Mutating a minibinder against endoribonuclease YbeY

The target is YbeY from Gammaproteobacteria: MNAPLVDRQVAIEAVDLPSQAELEAWVAAVLARHDVDPASELTVRLVDEAESRTLNRDYRGRDRPTNVLSFPFESPPGVELALLGDLVICHPVVVREAREQDKSPAAHYAHMVVHGTLHLLGYDHLEDDEAEAMEALEREILAGLGINDPYRADTRDATGPDTEDKRADA

The starting binder has 65 residues: MIRATSLDDLEAKAEEIGRYLPPLPEPPKLRFRVVDPDDPSNVTEGIMAVAPPPGQELLPRAVDN

A model of the two together, with the target as the first chain:
């Protein structure tokens, strides 16, 4: 059985960090829906607000921490490599958002990893039809993982579509 | 996985890959497999750290997240 290689980098001392097995399962669920190497590789780096803020400022021009940053990898010419890129996830932001939305940290982390991995695969939400397609796929993948729809608009405790992801990062 | 035909080939490919990585404090770890084309039973496998080369203009890009 081929599994994704997740380089789990822990740069923060905290509880409720996603485990290696959780990260692998969440990434595998995304890859299973795509015609890509199931043994694809990526980095998931778990950071504090200071590092998130620095990277967000330097690469997106926003001087604030954010929940997840995605750095897609594009192979140099002549190098074939099933490397997706890097996700940098700010633990304090994820925990705060999970609490605000009345969900477990694990459920919110799963959403961040699924969302970020889709970005690494080339998905975006710049146009309305792209956003609808990406959100529908996110809901489907998360449902298969047993995780409630993050875009459900039927409660204030649930994040509305588009708003949370755009406000935080995406 | 970085695929190479010698340790020298592996080193060259890792250096090139590193130019496309963001300069994070901890370099990512990637699988590698080296197979000697003249002796395919001679296989070296493992995981290695791949870091951006110091002092070079880096080519990373972040998606508008």

The site spans the target's strand residues L5, D7, Q9, E41, R45 and D86, a hydrophobic stretch from F71 to L83, and a region around Y59, S70 and the histidines H115, H119 and H125. The binder meets these with its first helix, the following loop and strand, and its C-terminal tail.

All structures and binding changes here are computed, and none has been checked by experiment. Each step is compared with the parent sequence, meaning the best design up to that point.

1. What does I17M do in the binder's first helix? The mutant is predicted to bind worse, so I17 stays. Isoleucine rests against target F73, V79 and L81, whereas methionine reaches only F73 and L81. The branched side chain probably fits this hydrophobic patch more closely.

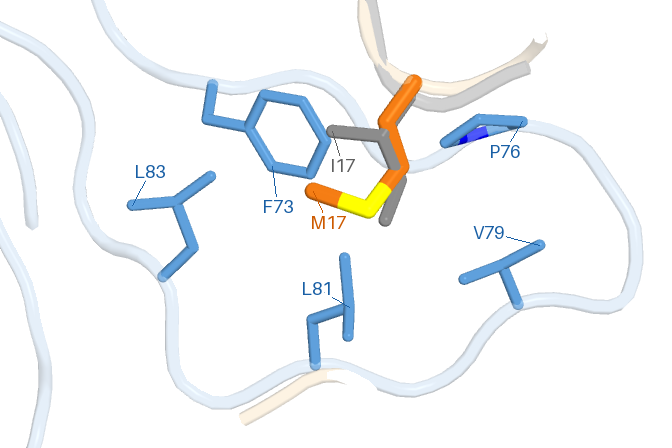
I17M beside target F73, P76, V79, L81 and L83, with the old side chain gray, the new one orange and target residues blue. Here and below, any dashes link polar atoms that lie close in one sampled model; only those that persist from model to model count as bonds in the text.

2. How does L24V, in the loop after that helix, fare? It is predicted to bind worse and is dropped. Leucine lies against target L55, D86 and V88. Valine may be too short to span them, though its position cannot be modelled reliably.

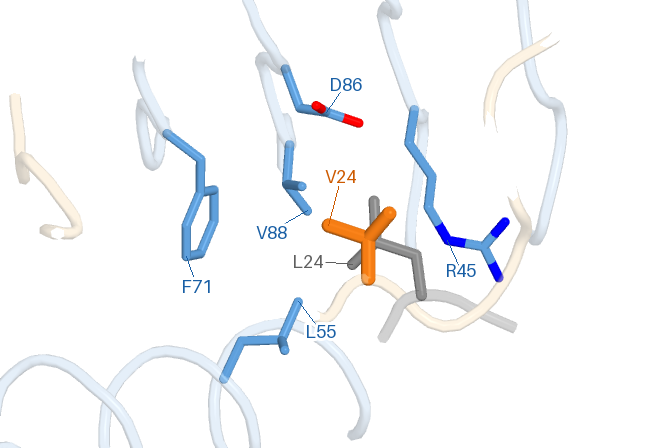
L24V with target R45, L55, F71, D86 and V88.

3. What happens when E26A and R31I are combined? Predicted binding is far worse, and neither is kept. In the parent sequence, loop residue E26 forms a salt bridge with target R45, and strand residue R31 hydrogen-bonds to the backbone of target A3 and A39. Nonpolar side chains cannot make these bonds, but the mutant's placement is uncertain and the two effects cannot be separated.

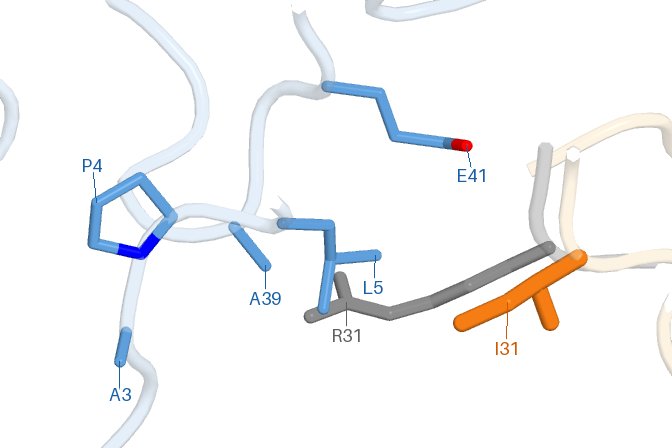
R31I with target A3, P4, L5, A39 and E41.

4. What comes of D64Q in the tail? The design is predicted to bind better and becomes the parent sequence. Aspartate only grazes the target, while glutamine sits against target H119 and takes over binder V63's backbone hydrogen bond to target S70. V63 in turn settles against target Y59, R60 and F71. Removing a negative charge near target D124 may allow this shift.

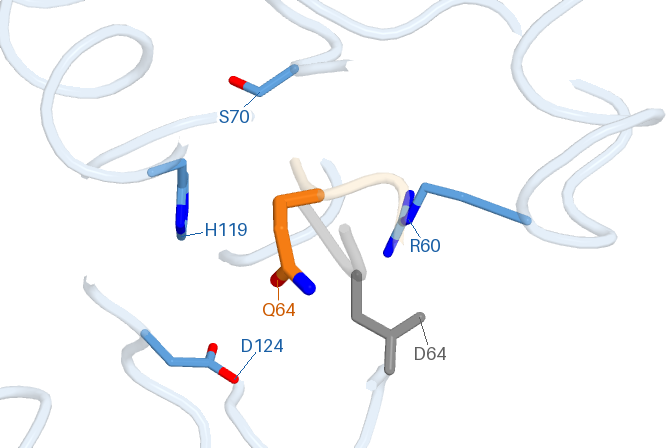
D64Q among target R60, S70, H119 and D124.

5. Does K29H, on the binder's strand, make a difference? Predicted binding is about the same, and K29 remains. Histidine keeps the backbone hydrogen bond to target D7 and replaces lysine's salt bridge with another hydrogen bond, apparently a fair exchange.

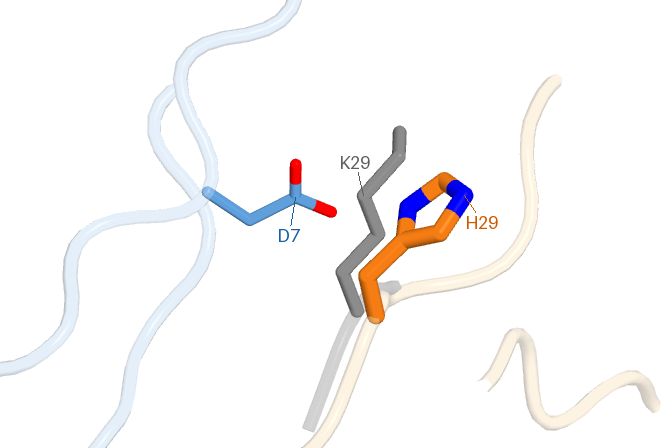
K29H next to target D7.

6. What about M1V with V63Q, at opposite ends of the binder? The pair is predicted to bind worse and is set aside. Residue 1 keeps its backbone bond to target E41 but loses touch with the target's own M1. Glutamine gives up valine's contacts with target Y59, R60, L69 and F71, and the tail loses bonds to target S70 and T66. Either mutation could be responsible.

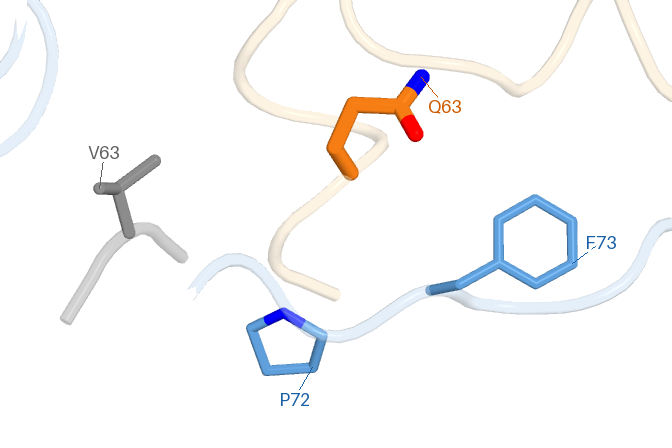
V63Q near target P72 and F73, with the old binder overlaid on the new pose.

7. How do L58Y and N65Y act together in the tail? They leave predicted binding essentially unchanged and are not carried forward. Either residue at 58 leans on target Y59. N65 hydrogen-bonds to target T66, N67 and V68 and, through its backbone, to the three histidines, while Y65 only brushes the surface. The contacts do not explain why that loss is tolerated.

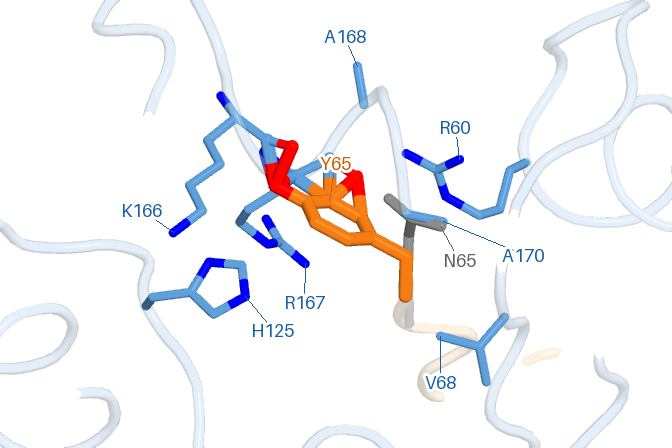
N65Y with target residues including R60, V68, H125 and A170.

8. What does N65R do on its own? This design is predicted to bind worse, so N65 stays. Arginine lies against target H111, M112 and H115 without asparagine's hydrogen bonds. Since the tyrosine variant also lacks those bonds, arginine's charge or reach may be the real difficulty.

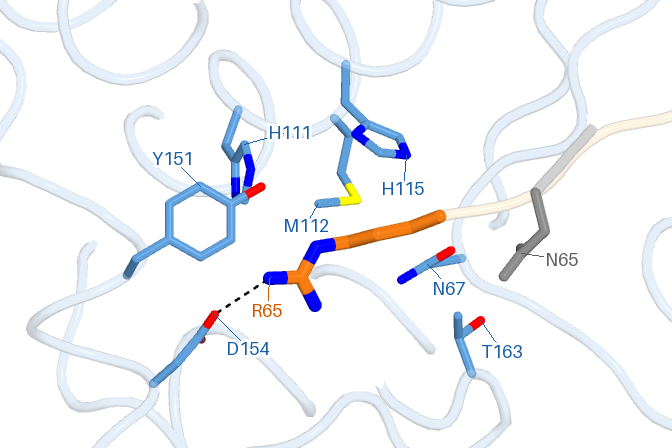
N65R with target residues including N67, H111, M112 and H115.

9. What follows from M1W at the N-terminus? Modelled binding gets worse, and methionine is retained. The backbone bond to target E41 survives, but the contact with target M1 disappears. A flexible side chain may fit here more easily than a bulky ring.

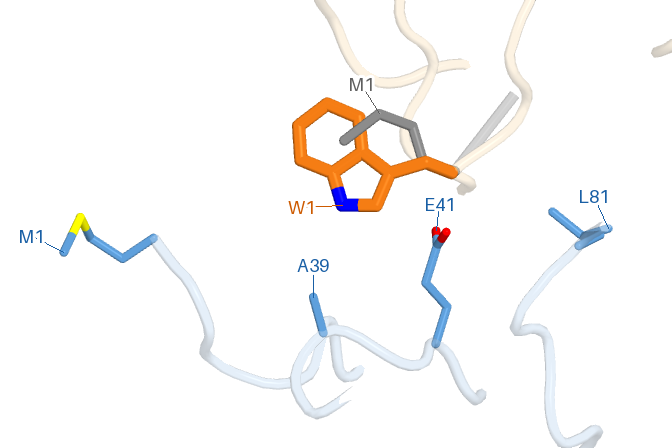
Binder M1W beside target M1, A39, E41 and L81.

10. How does the tail respond to V63L? The mutant is predicted to bind about as well, and V63 stays. Leucine holds none of valine's target contacts steadily, and binder Q64 loses its grip on target S70 and H119. These losses leave the neutral result unexplained, and they caution against blaming step 6 on similar ones.

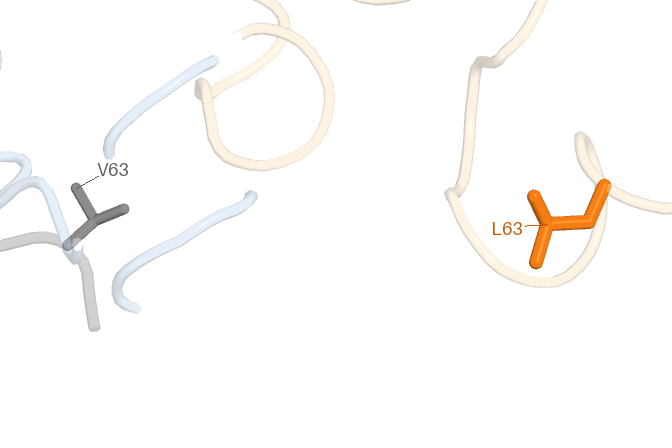
V63L, with the old binder superimposed on the new pose and no target residue near enough to draw.

11. What is the effect of R31T? There is little change in predicted binding, and the parent sequence stands. Threonine loses arginine's reach to target A3, L5 and A39, but keeps the backbone bond to target E41 and adds a side-chain hydrogen bond to it, which may compensate.

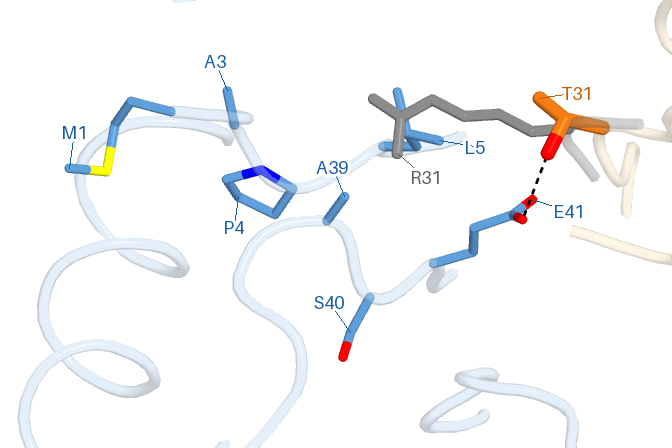
R31T with target residues including A3, L5, A39 and E41.

12. What if E26L is paired with R31E? The design is predicted to bind far worse and is discarded. Neither new residue can be placed with confidence. Leucine cannot form the salt bridge to target R45, and glutamate at 31 would bring a like charge toward target E41, so either or both may contribute.

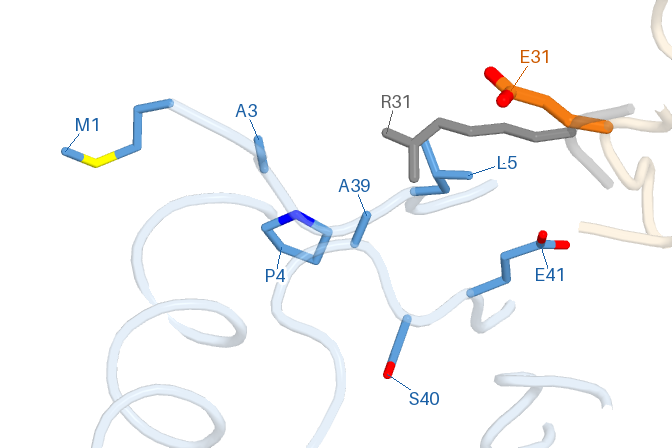
R31E with target residues including A3, L5, A39 and E41.

13. How does L24V behave now that the parent sequence carries Q64? It is predicted to bind far worse, and leucine stays. L24 touches target L55, F71 and D86, whereas valine makes no lasting contact, and binder P27 loses its backbone bond to target Q9. Leucine's extra length seems to anchor this loop.

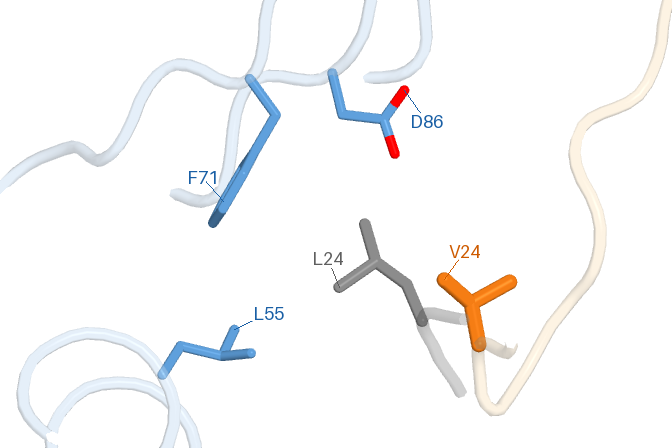
L24V with target L55, F71 and D86.

14. What do E26Q and A62N do together? The pair is predicted to bind better, and both enter the parent sequence. Q26 keeps the contact and backbone bond with target Q9 but gives up the salt bridge to target R45, while binder K29 loses its bridge to target D7. Residue 62 only skims target S70 and P72, before and after. The contacts offer no clear reason for the gain.

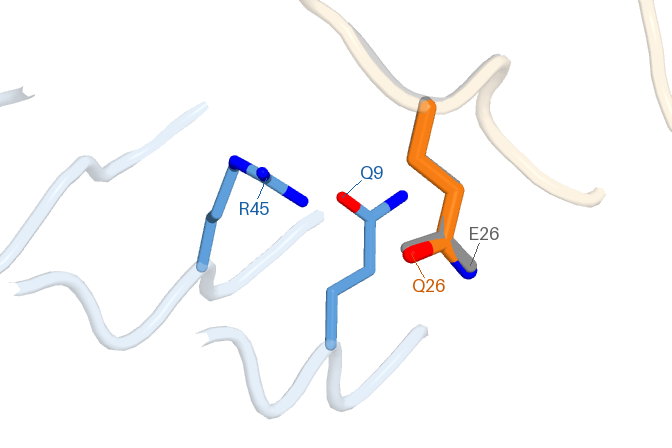
E26Q beside target Q9 and R45.

15. What happens when N62A restores the alanine? Predicted binding is worse, so N62 is kept. This isolates position 62 and suggests that asparagine contributes to the previous gain. Both residues make only glancing contact near target S70 and P72, so the cause may lie in the tail's conformation.

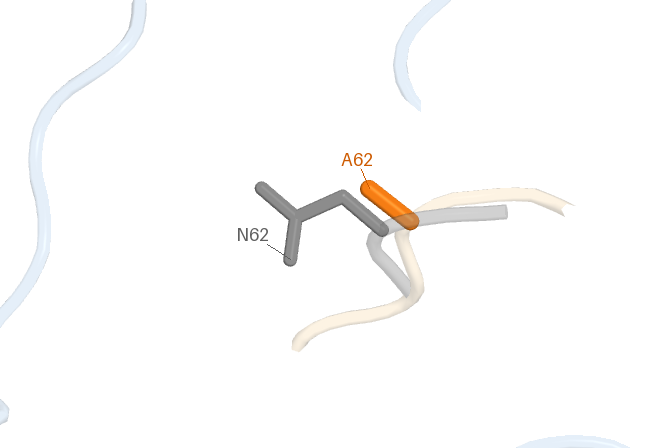
N62A, with no target residue close enough to show.

16. How does M1F compare with the parent sequence? It is predicted to bind worse and is dropped. Both residues make the same backbone bond to target E41, so the contacts give no explanation, though the result echoes the one for tryptophan.

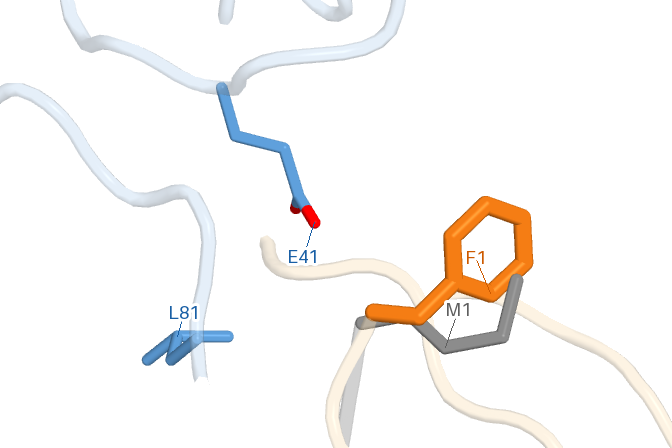
M1F near target E41 and L81.

17. What does V63W bring to the tail? The computed result is worse binding, and valine remains. Of target Y59, R60, L69 and F71, tryptophan retains only Y59, and binder N65 loses its hydrogen bond to target N67. The ring is probably too large for this spot.

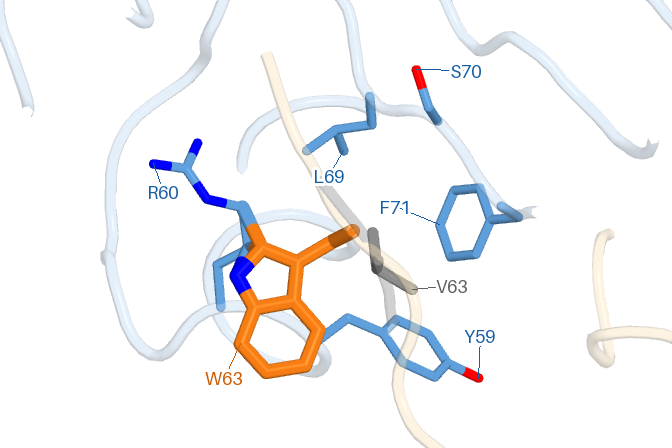
V63W among target Y59, R60, L69, S70 and F71.

18. Where does Q26H lead? The mutant is predicted to bind far worse, so Q26 stays. Histidine touches target Q9 and R45, and a side-chain hydrogen bond to Q9 replaces the backbone one. Elsewhere, binder R31 loses its bond to target A3, and binder R61 leaves target Y59. The rigid ring may disturb how the binder sits.

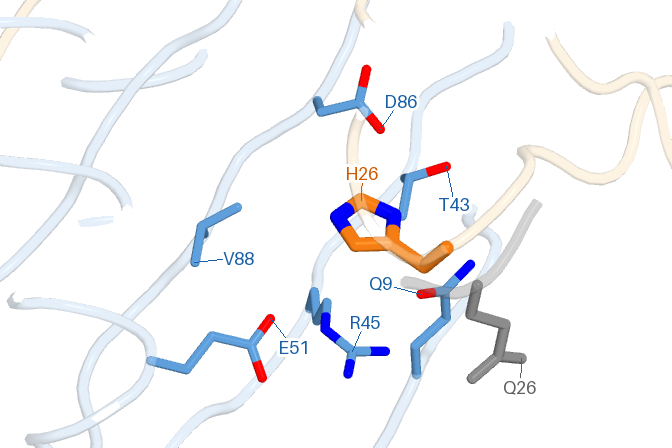
Q26H with target Q9, T43, R45, E51, D86 and V88.

19. What results from P28R on the binder's strand? This design is predicted to bind better and is adopted. Proline scarcely reaches target D7, Q9 and T43, while arginine forms a salt bridge with target D86. That charge pairing seems to outweigh losing binder L24's contact with target F71 and binder Q26's backbone bond to target Q9.

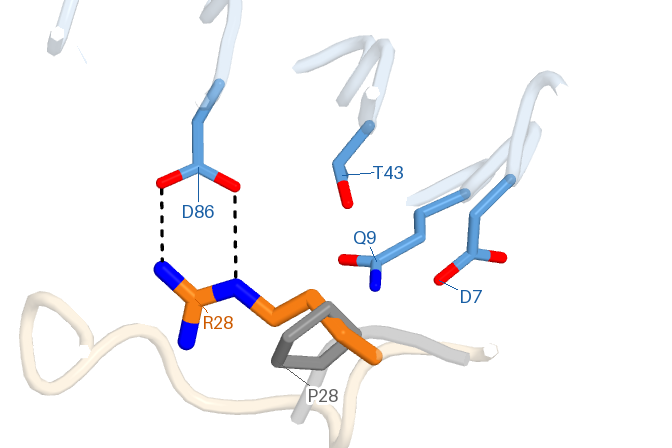
P28R with target D7, Q9, T43 and D86.

The best design carries E26Q, P28R, A62N and D64Q, and is predicted to bind far better than the start, with a confidently modelled interface: MIRATSLDDLEAKAEEIGRYLPPLPQPRKLRFRVVDPDDPSNVTEGIMAVAPPPGQELLPRNVQN

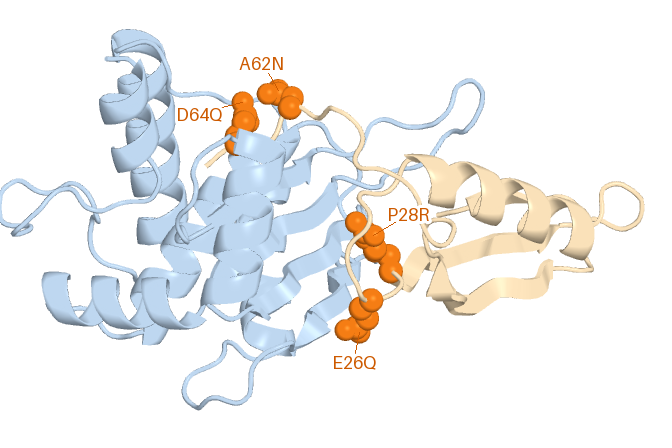
The whole final complex, with the target pale blue, the binder pale orange and side chains that differ from the start as orange spheres.

What does this target want from a binder? The predictions favor well-fitted hydrophobic side chains: isoleucine at 17 against target F73, V79 and L81, leucine at 24 against target L55, and a modest aliphatic residue at 63, where valine meets target Y59 and F71 and leucine is tolerated. Among polar residues, they favor arginine at 28 facing target D86, glutamine at 64 near target H119 and D124, and asparagine at 62. Glutamine at 26 fits beside target Q9, although its own benefit is never isolated. Positions 29 and 31 bond through their backbones to target D7 and E41, and accept histidine and threonine respectively.

The predictions argue against methionine at 17, valine at 24, histidine at 26, tryptophan at 63, arginine at 65 and large aromatic rings at 1. They also disfavor combining a nonpolar residue at 26 with isoleucine or glutamate at 31.